The surface this nanobody covers is a largely helical patch, rich in aromatic and aliphatic side chains and bordered by a polar loop. It belongs to a ClpS core domain-containing adaptor protein from the Bacteroidota/Chlorobiota group.

Target sequence: MTSKEIKRKQSGNPGNDSAKDNFLILHNDNVHSFDYVTHALIEICEHTFEQASQCTLITHYKGKCDIKKGGLKALKPLKDALTERNLNATIN

Starting nanobody: QLQLVESGGGLVQAGGSMRLSCAASGSISGYVMGWHRQAPGKQRELVAAIFLAATLYDDSVKGRFTISRDNTKNTVYLQMNSLKVEDTAVYYCARLSKNFFDPDYWGQGTQVTVSS

Here is the predicted structure of the unmutated complex.
């Protein structure tokens, strides 16, 4: 028994094709503990324990992690909250 | 003070399997534990890591290697399947400190040699 979820792209309104999703990105630093980063992701980005643990590992070993996908309006408050915690977050 | 002792390495034919063990002299609970490897003439590189509910693998070993741990035995494992000659290296166990001001701990390594 198998089922697949087919992900569909959704274009913007007619005449506007710039509705591209953005990524909130956490960058590694050499200051904060793994626990600090993990709890910040849970509290601010609403990650499950599993998601936050995974992003913490990726950020450390790969230098950065895409921690949330969305529109700028939704991502900016999250970026600002992470920055207020002295974490290095960006939106691209 | 923490000691990490790897075991289970040796000679294996390509396509074969091998399981590495890393026995820690103290707690591994709550730490990032990792397996790294160093092939001749290359820098030591991450193979796999485990932290809380998450695992991370180097792209070259995904689907072939599995990291796991037993916190009650303070032991970390690396199950290696479908081995390739390119997997030949000294494999090191590591326990990363919980912050950057404290030292990480490393084992002395175990040789894995994959022959064609």
């Amino acid at each position: 028994m198998t089922s697949k979820e087919i992900k569909r792209k959704q274009s913007g309104n007619p005449g506007n094709d710039s509705a591209k999703d953005n990524f909130l990105i956490l960058h590694n630093d050499n200051v904060h503990s793994f626990d600090y980063v993990t709890h910040a992701l849970i509290e601010i980005c609403e990650h499950t324990f599993e998601q936050a643990s995974q992003c913490t590992l990726i950020t450390h070993y790969k230098g950065k992690c895409d921690i949330k996908k969305g529109g700028l309006k939704a991502l900016k408050p999250l970026k600002d909250a992470l920055t207020e915690r002295n974490l290095n977050a960006t939106i691209n | 003070q923490l000691q990490l002792v790897e075991s289970g390495g040796g000679l294996v034919q390509a396509g074969g399997s091998m399981r590495l063990s890393c026995a820690a002299s103290g707690s591994i609970s709550g730490y990032v534990m990792g397996w790294h490897r160093q092939a001749p003439g290359k820098q030591r590189e991450l193979v796999a890591a485990i932290f809380l509910a998450a695992t991370l693998y180097d792209d070259s070993v995904k689907g072939r290697f599995t990291i796991s741990r037993d916190n009650t035995k303070n032991t970390v494992y690396l199950q290696m399947n479908s081995l390739k000659v390119e997997d030949t290296a000294v494999y090191y166990c590591a326990r990363l400190s919980k912050n950057f001001f404290d030292p990480d701990y490393w084992g002395q390594g175990t040789q894995v040699t994959v022959s064609s």

All structures and binding effects here are model predictions, and experiments might disagree. Numbering is sequential along each chain, not by an antibody scheme. Substitutions are always in the binder, and each variant is compared with the parent sequence, the best design so far.

A54G removes a CDR2 methyl group that rests against S53 and Q54 on a target helix. The variant is expected to be a much weaker binder. It has no reliable bound structure, but glycine probably both gives up a snug contact and loosens the loop.

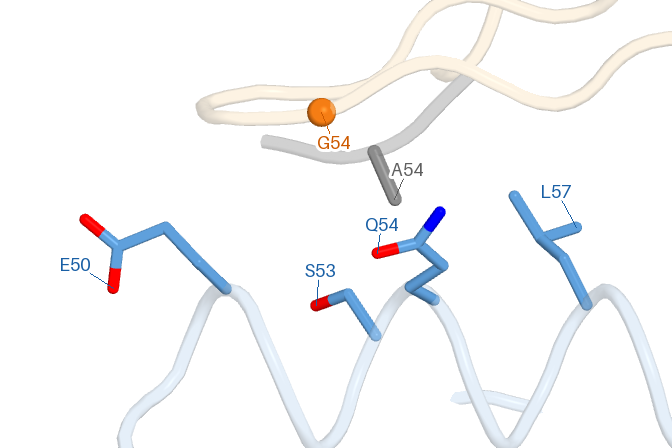
A54G beside target E50, S53, Q54 and L57, with the old side chain gray, the new one orange and target residues blue. These views use one predicted model apiece and draw its polar contacts as dashes; the description keeps to bonds found in a majority of the models.

F100T replaces a CDR3 ring that touches target N30, V31 and H60. The prediction is essentially unchanged. Threonine makes no lasting contact, but binder F101 now meets target H32, S33 and F34, which may compensate.

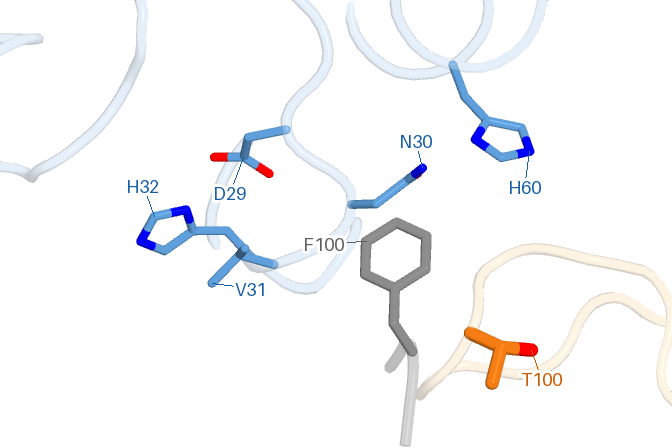
F100T with target D29, N30, V31, H32 and H60.

A54Y puts a large aromatic group where alanine meets target S53 and Q54. The calculation disfavors it and cannot place the binder with confidence. There is probably too little room for a ring against the helix.

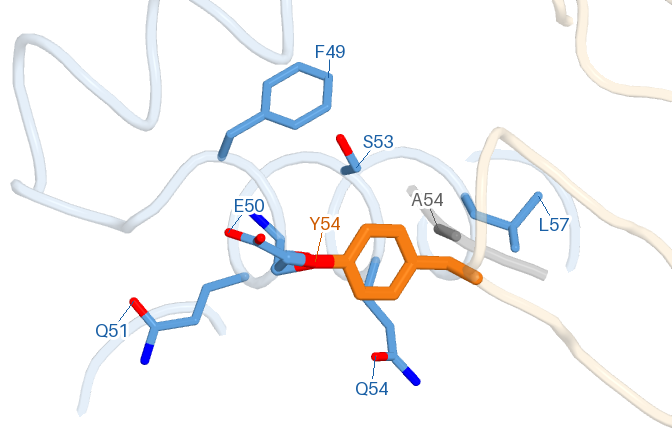
A54Y with target F49, E50, S53, Q54 and L57.

In CDR3, L96W enlarges a leucine that leans on target F34. This variant comes out behind in the prediction. Its contacts are uncertain, though the rigid indole may crowd a space that leucine fits.

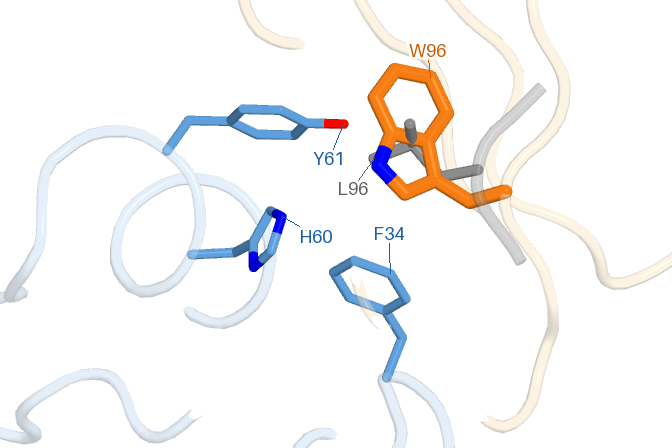
L96W with target F34, H60 and Y61.

K98E+F100N reverses a CDR3 charge that grazes target S33 and F34, and exchanges the ring against target N30, V31 and H60 for an amide. The pair scores about level with the parent sequence. E98 remains peripheral and N100 holds no contact, while binder F101 again reaches target H32, S33 and F34. Neither original side chain seems essential in this setting.

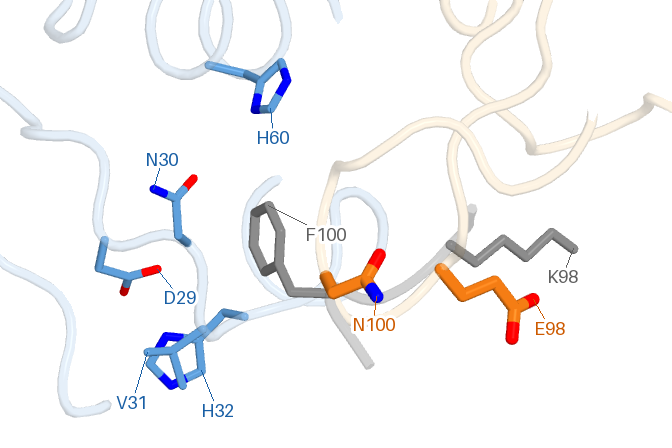
K98E+F100N with target D29, N30, V31, H32 and H60.

A49L adds bulk to a CDR2 alanine lying against target Y61. It is predicted to diminish binding. No dependable pose emerges, and a plausible reading is that only a small residue lets the tyrosine approach closely.

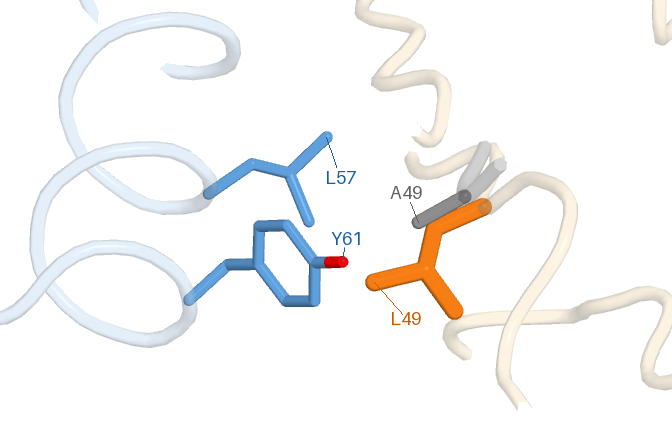
A49L with target L57 and Y61.

F51L alters the CDR2 ring that sits among target F34, S53, T56 and L57. The variant is inferior by the score, and its placement is unresolved. Leucine is still hydrophobic, so the ring's reach and flat shape may be what matter.

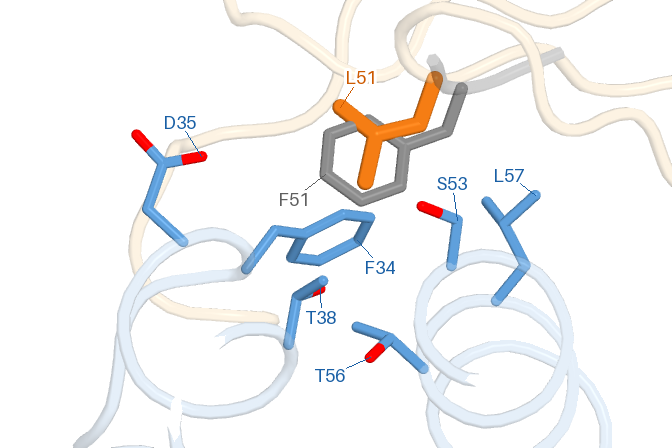
F51L with target F34, D35, T38, S53, T56 and L57.

F51G takes the whole side chain away from those same four target residues. The calculation strongly disfavors it and settles on no clear complex. Glycine would presumably leave a hole in the middle of the interface.

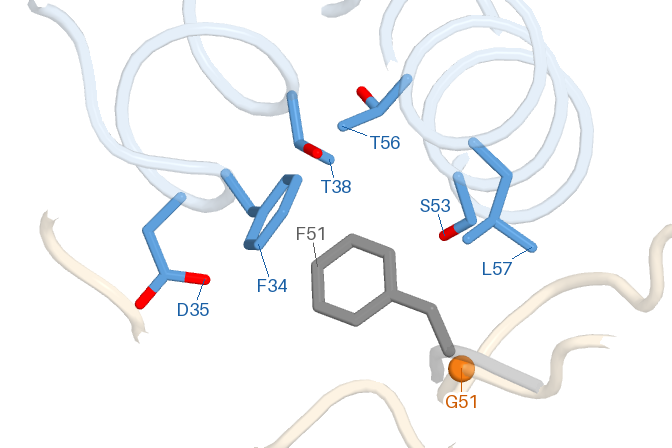
F51G laid onto the parent sequence's pose, with target F34, S53, T56 and L57.

In CDR1, V32K introduces a charge where valine touches target F34, L57 and Y61. A far weaker binder is expected. The geometry is uncertain, but burying an ammonium group among these hydrophobic side chains is likely to be costly.

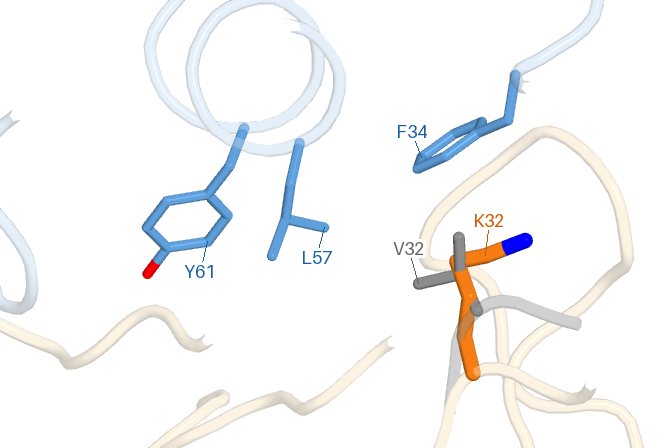
V32K with target F34, L57 and Y61.

F51Y+A53G adds a hydroxyl to the central ring and removes a CDR2 methyl that touches target F49 and E50. The calculation has no real preference between this and the parent sequence. Y51 keeps target F34, S53 and L57 but not T56, G53 makes no steady contact, and binder F100 loses target H60. Retaining an aromatic ring may preserve the fit, although neither substitution is tested alone.

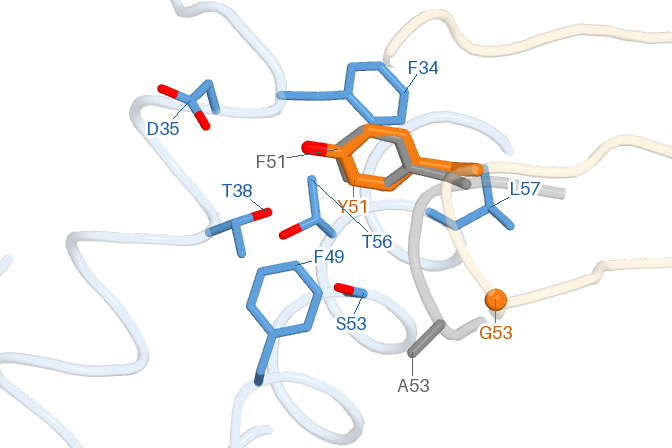
F51Y+A53G with target F34, F49, S53, T56 and L57.

A54H sets an imidazole in place of the methyl against target S53 and Q54. It comes out far behind in the prediction, with no trustworthy pose. Taken with glycine and tyrosine, this suggests a site that needs a side chain but admits only a small one.

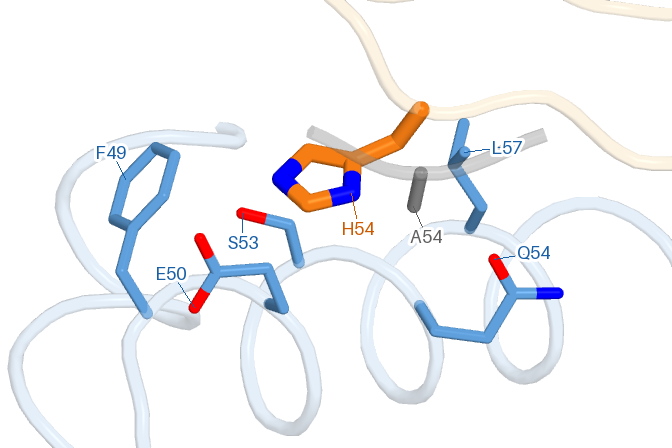
A54H with target F49, E50, S53, Q54 and L57.

A54G+K98G strips both the alanine beside target S53 and Q54 and the lysine skimming target S33 and F34. The pair is predicted to diminish binding sharply, and its contacts cannot be assigned. A54G alone carries a large penalty, so little can be concluded about K98G.

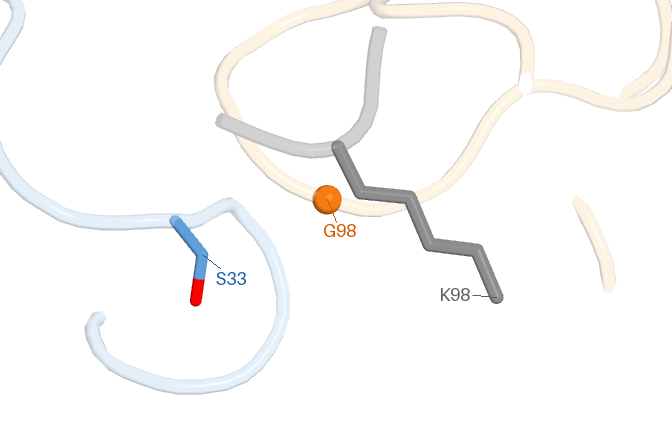
The K98G substitution of this pair, with target S33.

L56T shortens a CDR2 leucine that lies on target L57 and Y61. The variant is expected to be a weaker binder. Its docking is unclear, but a small polar residue probably covers this hydrophobic face poorly.

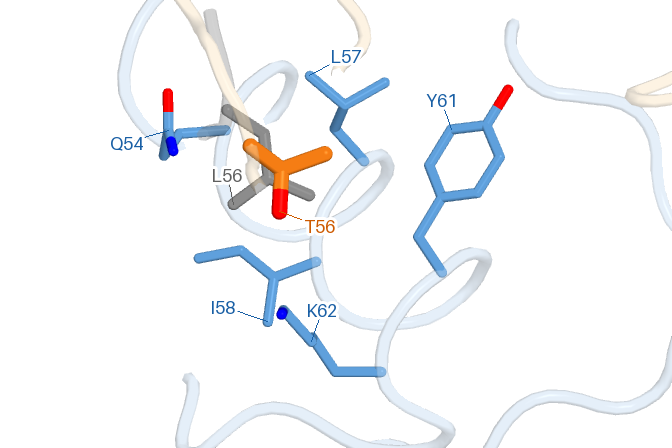
L56T with target Q54, L57, I58, Y61 and K62.

F51T+L56I puts beta-branched residues at the central ring position and at the leucine facing target L57 and Y61. It is inferior by the score and yields no convincing arrangement. Losing the ring could account for this, but the two effects cannot be separated.

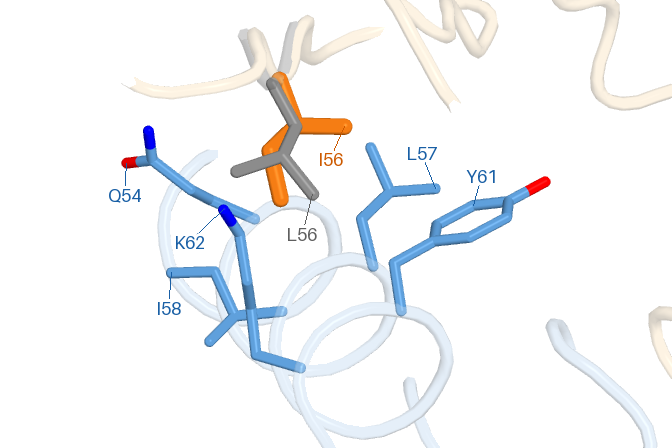
The L56I substitution of this pair, with target Q54, L57, I58, Y61 and K62.

L52Y exchanges a CDR2 leucine touching target F49 for an aromatic residue. It is predicted to boost binding and joins the parent sequence. Tyrosine keeps the same partner, so the contacts alone do not explain the gain, though two rings may pack together more effectively.

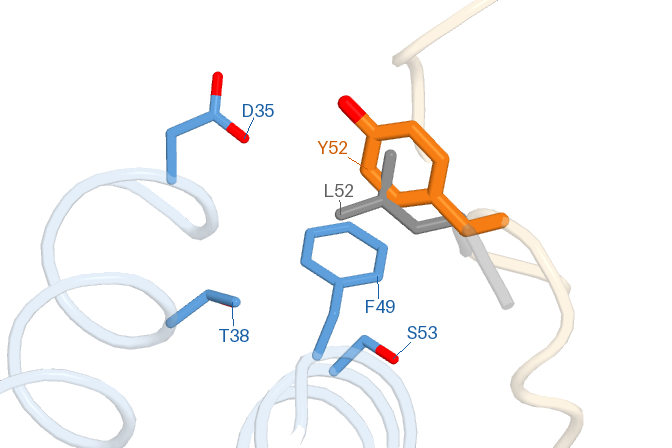
L52Y with target D35, T38, F49 and S53.

F101G removes a CDR3 ring that, in the new parent sequence, spreads over target N30 through F34 and also meets H60. The calculation strongly favors the variant, and it is carried forward. The G101 backbone hydrogen-bonds to target H60. Elsewhere, binder F51 picks up target T56, binder Y52 hydrogen-bonds to target D35, and binder F100 reaches target N28. Despite its many contacts, the bulky ring may have kept the neighboring residues from seating fully.

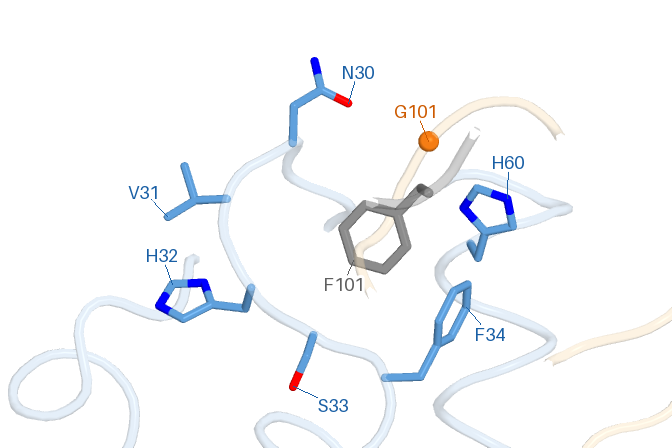
F101G with target N30, V31, H32, S33, F34 and H60.

On this background, F51V shrinks the residue bridging target F34, S53, T56 and L57. The variant is greatly inferior by the score. Valine retains only F34 and L57. Binder Y52 gains contact with target F34, but binder V32 and L96 lose it, and binder K98 loses its backbone hydrogen bond to it. The ring therefore seems to support the packing around it as well.

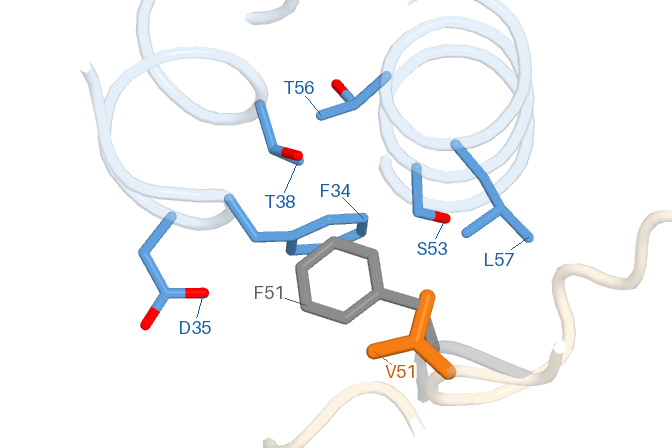
F51V with target F34, D35, T38, S53, T56 and L57.

D104A neutralizes a CDR3 aspartate that has no stable contact with the target. Predicted binding stays about the same, so the parent sequence is kept. Alanine also stays clear of the target, while binder F100 and G101 lose their contacts with target H60, apparently at little net cost.

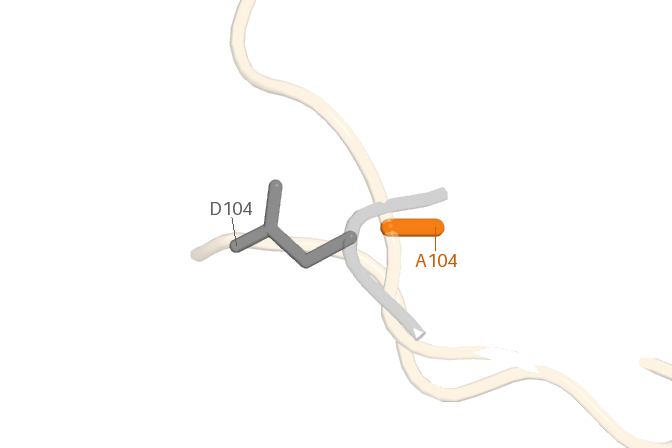
D104A, with no target residue near enough to draw.

F100Q+D104A combines that substitution with an amide in place of a ring that now touches target N28, D29, F34, V37, T56 and H60, at a position whose backbone bonds to that of target H32. The pair comes out ahead in the prediction, and both are kept. Q100 lies against target N30, F34 and H60, and hydrogen-bonds to H60 and the H32 backbone. A104 remains out of contact, binder A49 gains target L57, and binder G101 loses its bond to H60. Since D104A alone is neutral, glutamine's match to this polar edge is the likelier cause, although the two may cooperate.

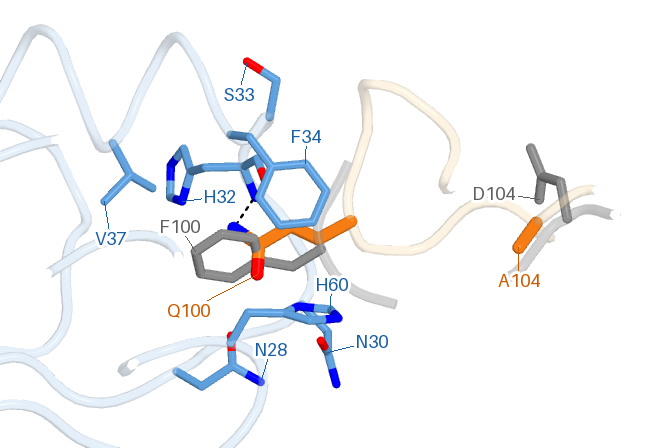
F100Q+D104A with target N28, N30, H32, F34, V37 and H60.

The best design overall carries L52Y+F100Q+F101G+D104A and is expected to be a much stronger binder than the start, with a confidently predicted interface.

Final nanobody: QLQLVESGGGLVQAGGSMRLSCAASGSISGYVMGWHRQAPGKQRELVAAIFYAATLYDDSVKGRFTISRDNTKNTVYLQMNSLKVEDTAVYYCARLSKNQGDPAYWGQGTQVTVSS

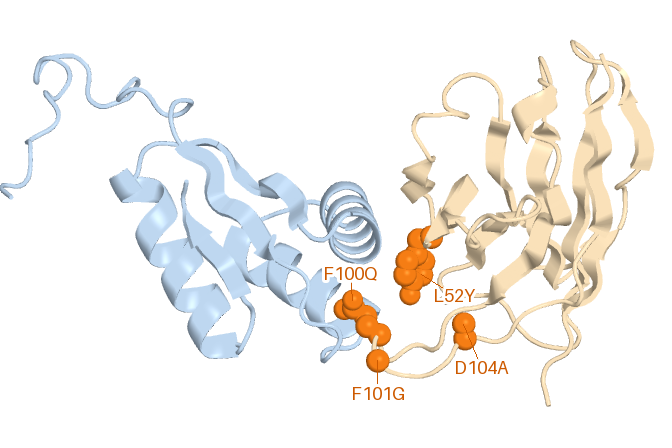
The final complex, with the target pale blue, the binder pale orange and side chains that differ from the start as orange spheres.

Against this target, the predictions favor a closely fitted hydrophobic cover over target F34, L57 and Y61. On the binder, that means an aromatic ring at 51, valine at 32, leucines at 56 and 96, and alanines at the apparently tight positions 49 and 54. Around this core they favor residues that can also hydrogen-bond: tyrosine at 52, facing target F49 and D35, and glutamine at 100, tested alongside alanine at 104, facing target H32 and H60. Glycine is preferred at 101, and in the final design the backbones of binder K98 and G101 pair with those of target F34 and N30, respectively. The predictions argue against a charge at 32, a non-aromatic residue at 51, a small polar one at 56, glycine at 54, added bulk at 49, 54 or 96, and a large ring at 101.